The target is a 5'-nucleotidase from Micrococcales, possibly a single domain of it: MRVLITNDDGIDSPGLVTLAHVAADAGHDVIVAAPNRQYSGYSAALSGEAENGVVKTSPGRPDGLREGIESIAVHASPALIAYAAGLGAFGQRPDLLLSGINLGPNVGPAVIHSGTVGAALSASAQGIPALASSIAAEHPKHWDTAYLVLTRAFEWFTSQTQDTRVLNVNIPDVPPAELRGLRAARLATFDVDTDVVNQQIDKLLFRPFASHDVHFEDDTDAGYLARGWATMSLLRSHSHDDGAVVLPGFDTESEEVRR

The starting nanobody, numbered sequentially along its chain like the target: QVQLQESGGGLVQAGGSLRLSCAASGSTFRNYLMGWYRQAPGKQRELLASITYFGTTNYADSVKDRFTISRDNAKNTVYLQINSLKPEDTAVYYCNSKSLGEDFSIADYWGQGTQVTVSS

Here is the predicted structure of the unmutated complex.
Amino acid sequence: MRVLITNDDGIDSPGLVTLAHVAADAGHDVIVAAPNRQYSGYSAALSGEAENGVVKTSPGRPDGLREGIESIAVHASPALIAYAAGLGAFGQRPDLLLSGINLGPNVGPAVIHSGTVGAALSASAQGIPALASSIAAEHPKHWDTAYLVLTRAFEWFTSQTQDTRVLNVNIPDVPPAELRGLRAARLATFDVDTDVVNQQIDKLLFRPFASHDVHFEDDTDAGYLARGWATMSLLRSHSHDDGAVVLPGFDTESEEVRR
Amino acid sequence: QVQLQESGGGLVQAGGSLRLSCAASGSTFRNYLMGWYRQAPGKQRELLASITYFGTTNYADSVKDRFTISRDNAKNTVYLQINSLKPEDTAVYYCNSKSLGEDFSIADYWGQGTQVTVSS
């Protein structure tokens, strides 16, 4: 299969190398197409530079990328790279898109703001199956643990019936001997009273969620991750809730909403 | 199921070199992260180096410049070349094979170990 590797940390991020090697070692045809600069927190924004009516590119290659893997820097946000890839901007339309490995977790509510997750959601919206991946450290040391987790998660992902959902993977930055395994997890939620009291809006936008993670429920992505598990969660790309709107009498008398 | 057998340990003078071997047998070797660990008396087992099937390596900072992991996939064998040996490198050296199984739990296999002793 044709696999496109992107991220939001930019073309020089070491996370691209591990992720590209996971796909290449699985026997796929891999291209790395990643932003020329950092786009953390850009969500699914479509931002970029054009040259002659096409997205601008330049030479770019992360250190340690195996020879024979194509690599380019793209002057665009990760979501625009995913969108442009679906239109054939980087050769053949990819059969799969992998985004990451992000430096820092993307768990719970943070997924909505993530450029890593945003690229995967943009690909999925175009019918390209996508996986987003993150390692829970600003300066990760354990890329071998990330390889171990993503090899299995990617094998599982490619074995599933493809749909519009994104697989979101979070990896603890621990030695392989300390990794407990991989768990399916729901997204963490915040306790509204605690979070509101302890947070300023600017800090929520630019701060890691580390101080919130201590109170997450055991079966959530943040909860498992704090206890040395890698996690995977299925995210919806775009959808409506079939049961949410009651017409004509309004309103949200639905029992699910009041629970 | 994977079985691992280490060899190549022994007594060596400081500044010397050894090549450790780990022969693997059993199930698939391809999808496993292969690693070398060591354990000195009274200390915890520490990861030294790891290698993937297609040769991607990772090293602990303490040994990065002196140790080299490699593999021969035709022989299902992983090697650790250990150079410029110091007395503090004295330990039992273990080969490890690690993967995530069908149930996403750790499938973890260890050899019996081979002793390396470095004299001053």
């Amino acid at each position: 299969m044709r696999v496109l590797i992107t991220n939001d940390d930019g073309i020089d991020s070491p996370g691209l190398v591990t992720l590209a090697h996971v796909a290449a070692d699985a026997g796929h045809d891999v291209i790395v197409a990643a932003p020329n600069r950092q786009y953390s927190g850009y969500s699914a924004a479509l931002s970029g530079e054009a040259e002659n009516g096409v997205v601008k590119t330049s030479p770019g290659r992360p250190d340690g990328l195996r020879e024979g893997i194509e690599s380019i820097a793209v002057h665009a946000s990760p979501a625009l790279i995913a969108y442009a890839a679906g239109l054939g901007a980087f050769g053949q339309r990819p059969d799969l898109l992998l985004s990451g490995i992000n430096l820092g977790p993307n768990v719970g509510p943070a997924v909505i703001h993530s450029g890593t997750v945003g690229a995967a959601l943009s690909a999925s919206a175009q019918g390209i199956p996508a996986l987003a991946s993150s390692i829970a450290a600003e300066h990760p040391k354990h890329w071998d643990t990330a390889y171990l987790v993503l090899t299995r998660a990617f094998e599982w992902f490619t074995s599933q019936t493809q749909d519009t959902r994104v697989l979101n993977v979070n990896i603890p930055d621990v030695p392989p001997a300390e990794l407990r395994g991989l768990r399916a997890a729901r997204l963490a939620t915040f306790d509204v009273d605690t979070d509101v009291v302890n947070q300023q809006i600017d800090k929520l936008l630019f701060r890691p969620f580390a101080s919130h993670d201590v109170h997450f429920e055991d079966d959530t992505d943040a909860g498992y991750l704090a206890r040395g598990w890698a996690t995977m969660s299925l995210l919806r790309s775009h959808s409506h809730d079939d049961g949410a709107v009651v017409l004509p009498g309004f309103d949200t008398e639905s029992e699910e909403v009041r629970r | 199921q994977v079985q691992l057998q280490e060899s190549g340990g022994g007594l060596v003078q400081a500044g010397g070199s050894l090549r450790l071997s780990c022969a693997a047998s059993g199930s698939t070797f391809r999808n496993y992260l292969m690693g070398w660990y060591r354990q000195a008396p009274g200390k915890q087992r520490e990861l030294l180096a790891s290698i993937t099937y297609f040769g991607t390596t990772n090293y602990a900072d303490s040994v990065k410049d002196r140790f080299t992991i490699s593999r021969d996939n035709a022989k299902n064998t992983v090697y650790l070349q250990i150079n410029s040996l110091k007395p503090e490198d004295t330990a039992v050296y273990y080969c490890n094979s690690k993967s995530l199984g069908e149930d996403f739990s750790i499938a973890d296999y260890w050899g019996q170990g081979t002793q390396v002793t470095v004299s001053s």

Every structure and every effect described here comes from computer prediction of the interface, with nothing measured.

Q: In the nanobody's CDR2, F54 rests against the target's D25 and R66. What does F54Q do?

A: It scores below the starting design, which remains the working design. Q54 hydrogen-bonds to target H21 and touches Y147, but leaves D25 and R66, and the backbone bond from nanobody E102 to target R152 disappears. The new polar contact apparently cannot replace the ring.

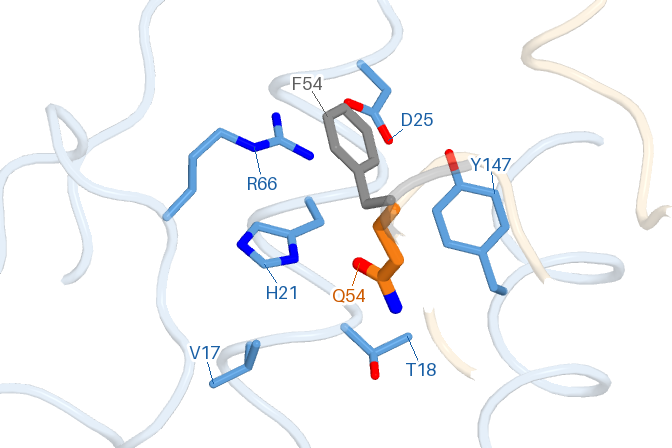
F54Q near target H21, D25, R66 and Y147, with the old binder laid onto the new pose (old side chain gray, new one orange, target residues blue). Throughout, dashed lines are the polar contacts of just the one model drawn; the text follows the consensus of the predictions, so the two can differ.

Q: Besides F54, CDR2 has T56, hydrogen-bonded to target H21, while S99 in CDR3 grazes target L148. How do F54L, T56S and S99D fare together?

A: The set is predicted to be harmful. L54 shifts to target Y147, S56 gives up H21, and D99 finds no steady partner. Nanobody S50 and N58 both lose their bonds to target D144, suggesting a loosened CDR2.

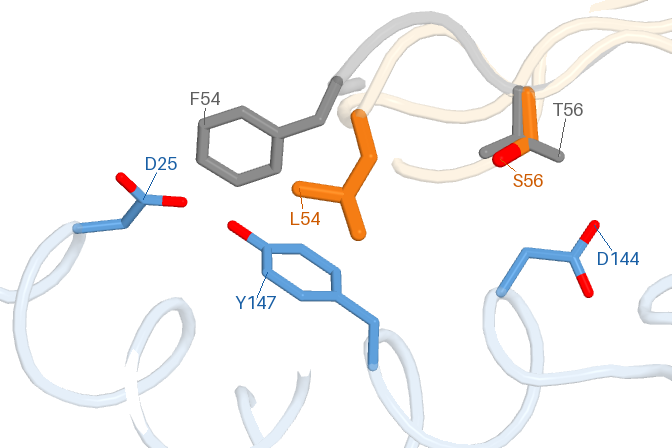
F54L and T56S near target D25, D144 and Y147, with the old binder laid onto the new pose.

Q: N58, at the end of CDR2, hydrogen-bonds to target D144. What comes of N58Y?

A: This variant scores above the working design and replaces it. Y58 gives up the hydrogen bond but lies against both W143 and D144 on a target helix. The broad ring probably covers surface that asparagine could not reach.

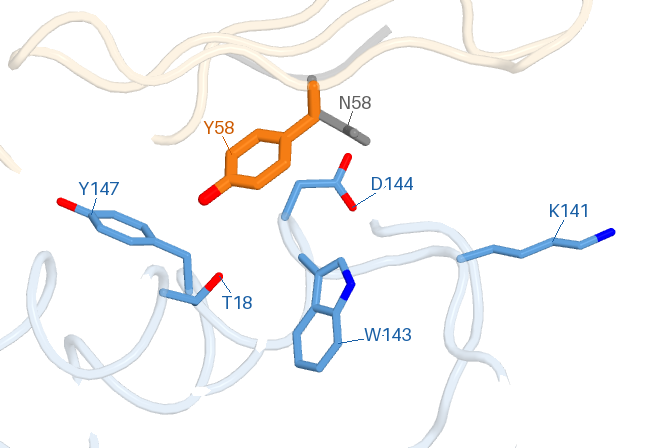
N58Y beside target W143, D144 and Y147.

Q: R30 in CDR1 has no steady partner, Y58 sits on target W143 and D144, and I106 in CDR3 lies along target L179, R180 and G181. What about R30L, Y58N and I106L?

A: Together they score far below the working design. The complex cannot be placed reliably, so its contacts offer no explanation. Undoing the tyrosine likely contributes, but the other mutations may too.

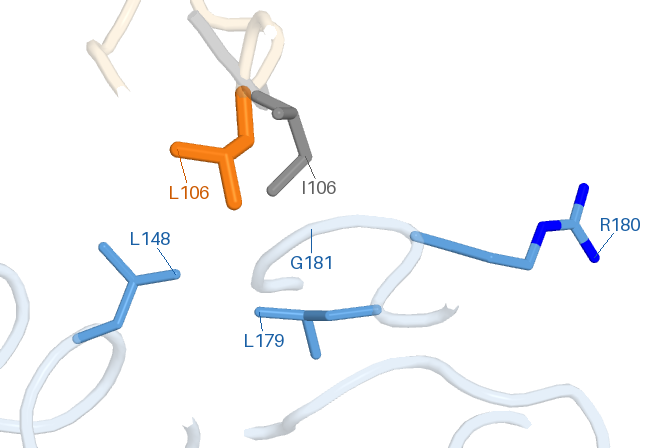
I106L near target L179, R180 and G181, with the variant laid onto the earlier design's pose.

Q: T52 in CDR2 touches target Y147. F104 in CDR3 nestles among target R152, W156, L182 and M232, with a backbone bond to L182. How do T52P, Y58F and F104L compare?

A: They score below the working design. P52 keeps Y147, and F58 keeps tyrosine's partners while adding Y147. L104 loses W156 and the backbone bond, making a poorly filled pocket a plausible cause, though it is not isolated.

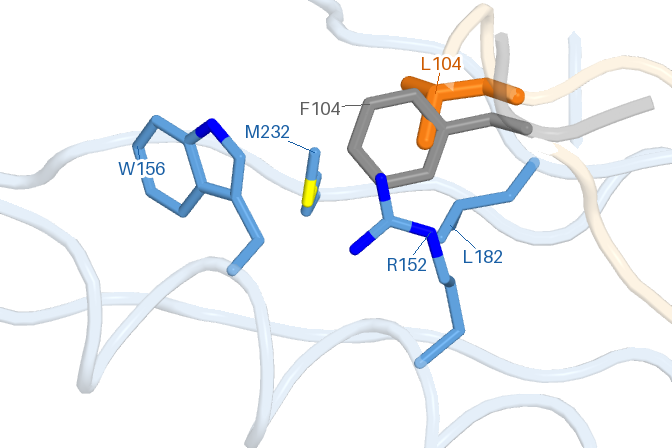
F104L among target R152, W156, L182 and M232.

Q: F54 now touches target D25, Y58 covers W143 and D144, and the backbone of E102 in CDR3 bonds to target R152. What follows from F54R, Y58H and E102Q?

A: The prediction is that they are harmful. R54 reaches D25 and R66 without a salt bridge, and Q102 keeps the backbone bond. H58 loses W143, which may account for part of the drop.

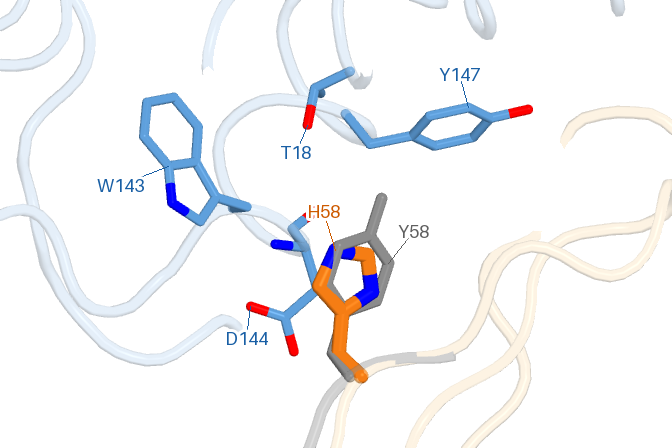
Y58H near target W143, D144 and Y147.

Q: With Y58 lying on target W143 and D144, what is the effect of Y58I alone?

A: It scores far below the working design. I58 touches the same two residues, so the contacts do not explain the loss. Perhaps a flat ring fits this surface better than a branched chain.

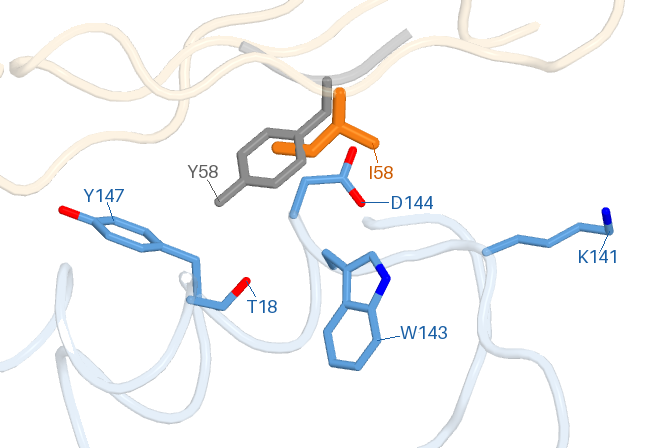
Y58I beside target W143, D144 and Y147.

Q: L100 in CDR3 contacts target V149, R152, G181 and L182. What happens when L100V joins F54Y and Y58E, at the rings facing target D25 and W143?

A: This combination is predicted to be very harmful. Y54 keeps D25, while V100 trades V149 and G181 for L148. E58 loses W143 and puts a negative charge close to D144, so repulsion is a likely contributor.

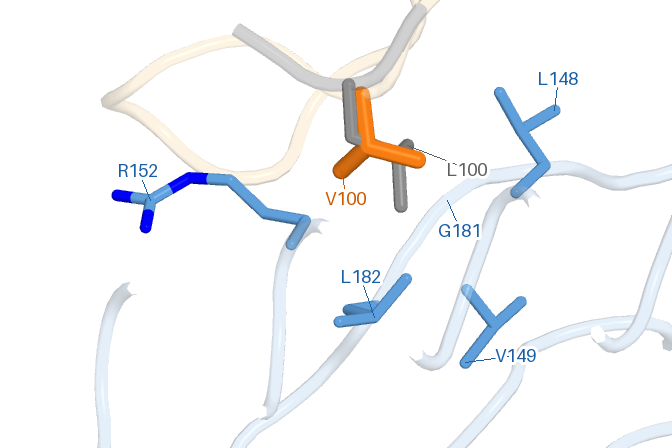
L100V among target L148, V149, R152, G181 and L182.

Q: Y32 in CDR1 has no steady contact. In CDR3, K98 leans on target P176 and A177, and I106 on L179 through G181. How do Y32K, K98A and I106V do?

A: They score far above the working design, and all three are carried forward. K32 has no steady partner either, A98 only brushes target L148, and V106 keeps just L179. Elsewhere, framework Y37 gains a bond to the backbone of target A177, framework L47 moves from target P176 to P175, and Y58 bonds to target T18. Smaller side chains may let the nanobody settle closer to the target loop, though no single mutation can be credited.

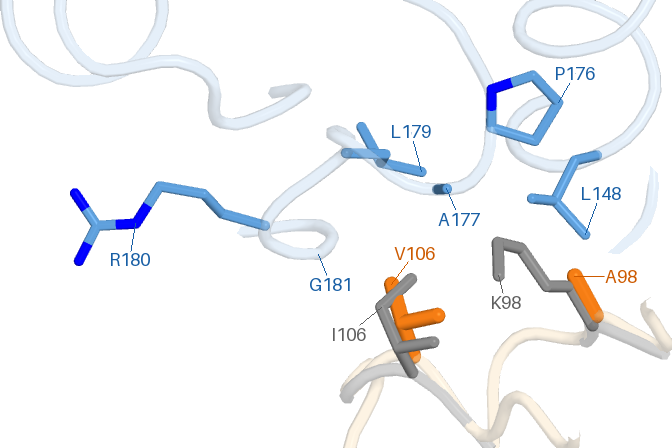
I106V and K98A near target L148, P176, A177 and L179.

Q: T56 now hydrogen-bonds to target H21 and R66, L100 touches V149, R152 and L182, and V106 touches L179. What do T56V, L100M and V106S bring?

A: The variant scores far below the working design. M100 keeps leucine's partners, and S106 bonds to the target backbone from L179 to G181. V56, lacking a hydroxyl, loses both hydrogen bonds, and Y58 loses its bond to target T18. These CDR2 losses may outweigh the gains.

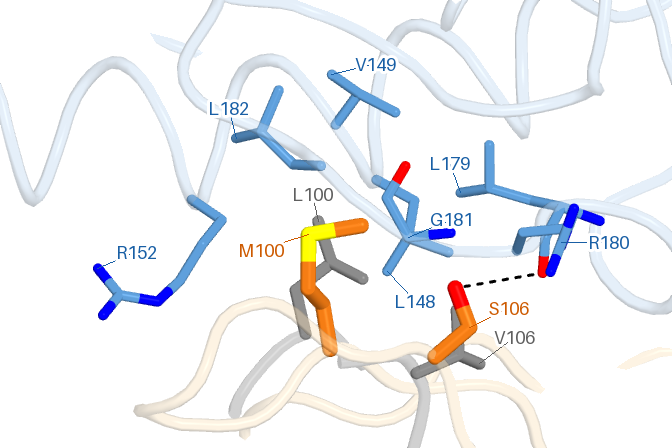
L100M and V106S near target V149, R152 and L179 through L182.

Q: Y58 contacts target T18, W143, D144 and Y147, A98 brushes L148, and V106 meets L179. Where do Y58N, A98K and V106F land?

A: They land far below the working design, with no dependable binding arrangement predicted. Removing the tyrosine and adding bulk beside the target loop could both matter, but there are no trustworthy contacts to check.

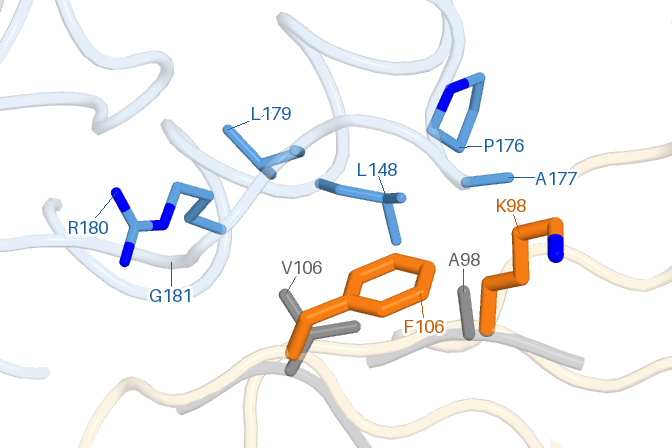
V106F and A98K near target L148, P176, A177 and L179.

Q: F104 occupies the pocket of target R152, W156, L182 and M232. What does F104E do?

A: It is predicted to be harmful. E104 stays bonded to the L182 backbone and forms a salt bridge with target R183, but abandons R152, W156 and M232. Nanobody E102 also loses its bond to R152. The ion pair seems a poor exchange for filling a largely hydrophobic pocket.

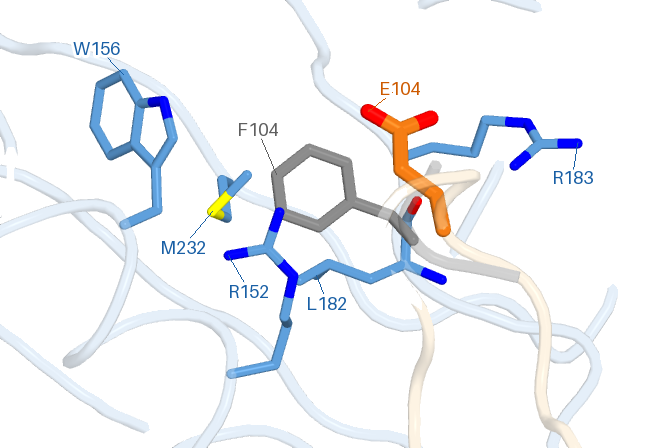
F104E among target R152, W156, L182, R183 and M232.

Q: T52 touches only target Y147. How does T52W fare?

A: It scores far below the working design. W52 adds target T18, H21 and D144, but nanobody S50 stops packing against D144, T56 loses its bond to R66, and L47 leaves P175. The large ring probably pushes its neighbours out of place.

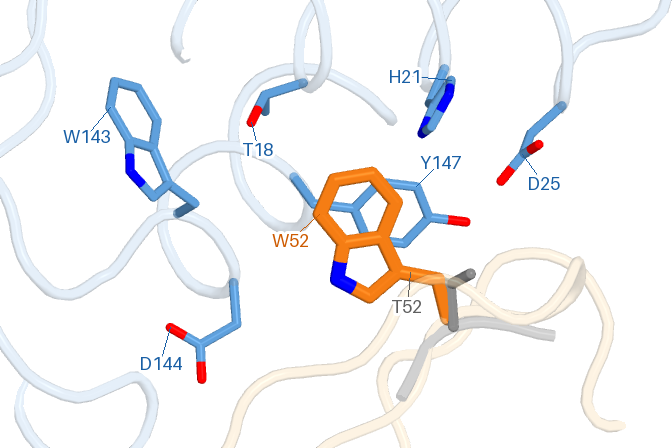
T52W near target T18, H21, D144 and Y147.

Q: N31 in CDR1 grazes target E155, L100 sits on V149, R152 and L182, and V106 on L179. What is the result of N31I, L100I and V106I?

A: The set is predicted to be harmless, scoring about level with the working design, which stays. I31 has no steady partner, I100 adds target L148, and I106 adds R180, including a backbone bond. Nanobody E102 loses its bond to R152. Similar hydrophobic side chains appear tolerable at 100 and 106.

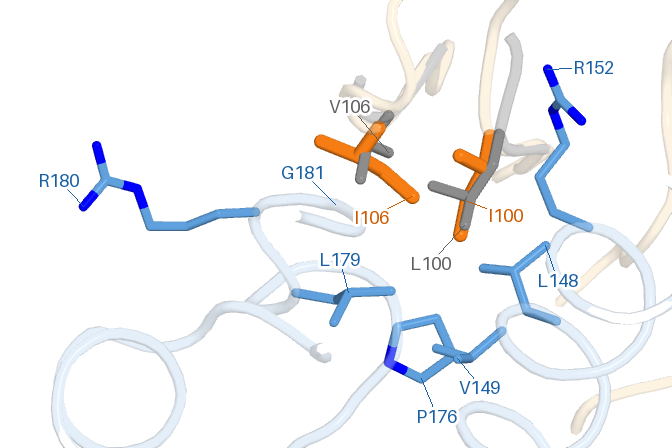
L100I and V106I near target L148, V149, R152, L179 and R180.

Q: In CDR2, S50 hydrogen-bonds to target D144, T52 touches Y147, and T56 bonds to H21 and R66. What about S50K, T52V and T56L?

A: These are predicted to be very harmful. K50 forms a salt bridge with D144 and V52 keeps Y147, but L56 merely touches H21. The nanobody shifts, pulling its L33 off target P176 and its Y37 off A177. Extra bulk and lost hydroxyls may both be responsible.

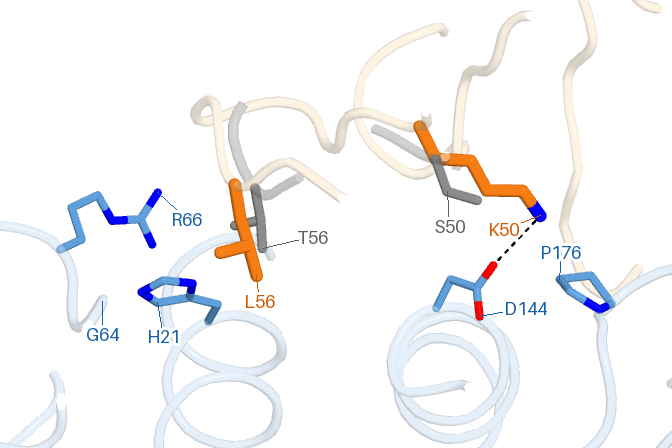
T56L and S50K near target H21, R66, D144 and P176.

Q: A98 and S99 both sit at the edge of target L148, and V106 meets L179. How do A98K, S99E and V106I compare?

A: They score far below the working design. E99 still only skims L148, K98 returns to target P176, and I106 spans L179 through G181. The bonds from Y37 to target A177 and from Y58 to T18 vanish, and L47 slips back to P176. Since V106I was tolerated in another combination, lysine at 98 is a reasonable suspect, though S99E cannot be cleared.

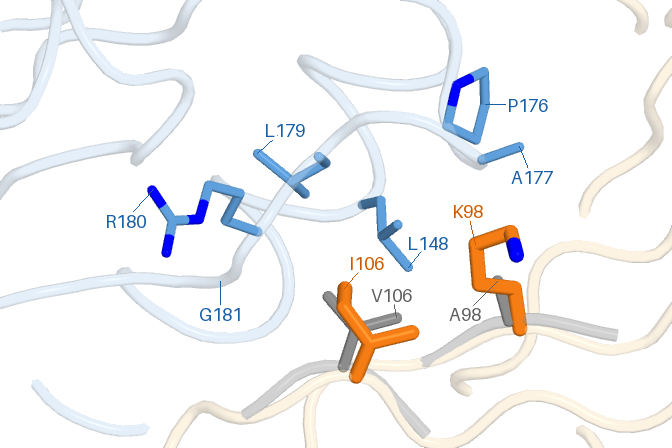
V106I and A98K near target L148, P176 and L179 through G181.

The best design overall carries Y32K, N58Y, K98A and I106V, and scores far above the start with a confidently predicted interface: QVQLQESGGGLVQAGGSLRLSCAASGSTFRNKLMGWYRQAPGKQRELLASITYFGTTYYADSVKDRFTISRDNAKNTVYLQINSLKPEDTAVYYCNSASLGEDFSVADYWGQGTQVTVSS

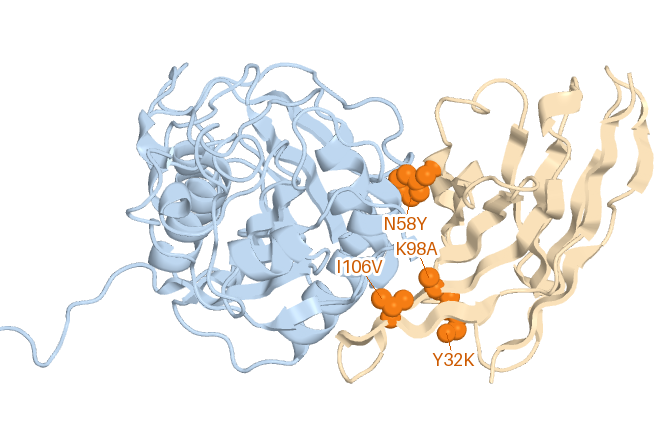
The whole final complex, with the target pale blue, the binder pale orange and side chains that differ from the start as orange spheres.

For this target, the predictions favor two aromatic anchors on the nanobody: tyrosine at 58 against target W143, D144 and Y147, and phenylalanine at 104 in the pocket by W156 and M232. They also favor keeping phenylalanine at 54 near target D25, and leucine or isoleucine at 100 beside V149 and L182, with the neighbouring CDR3 backbone bonded to R152.

Small hydroxyl-bearing residues appear to suit 50, 52 and 56, facing target D144, Y147, H21 and R66. Alanine at 98, with valine or isoleucine at 106, seems to leave room for framework Y37 and L47 to meet the target loop from P175 to A177.

The predictions argue against bulk at 52, non-aromatic residues at 58, a charge in place of the ring at 104, and probably a long side chain at 98. New salt bridges and extra contacts did not make up for disturbing the existing fit.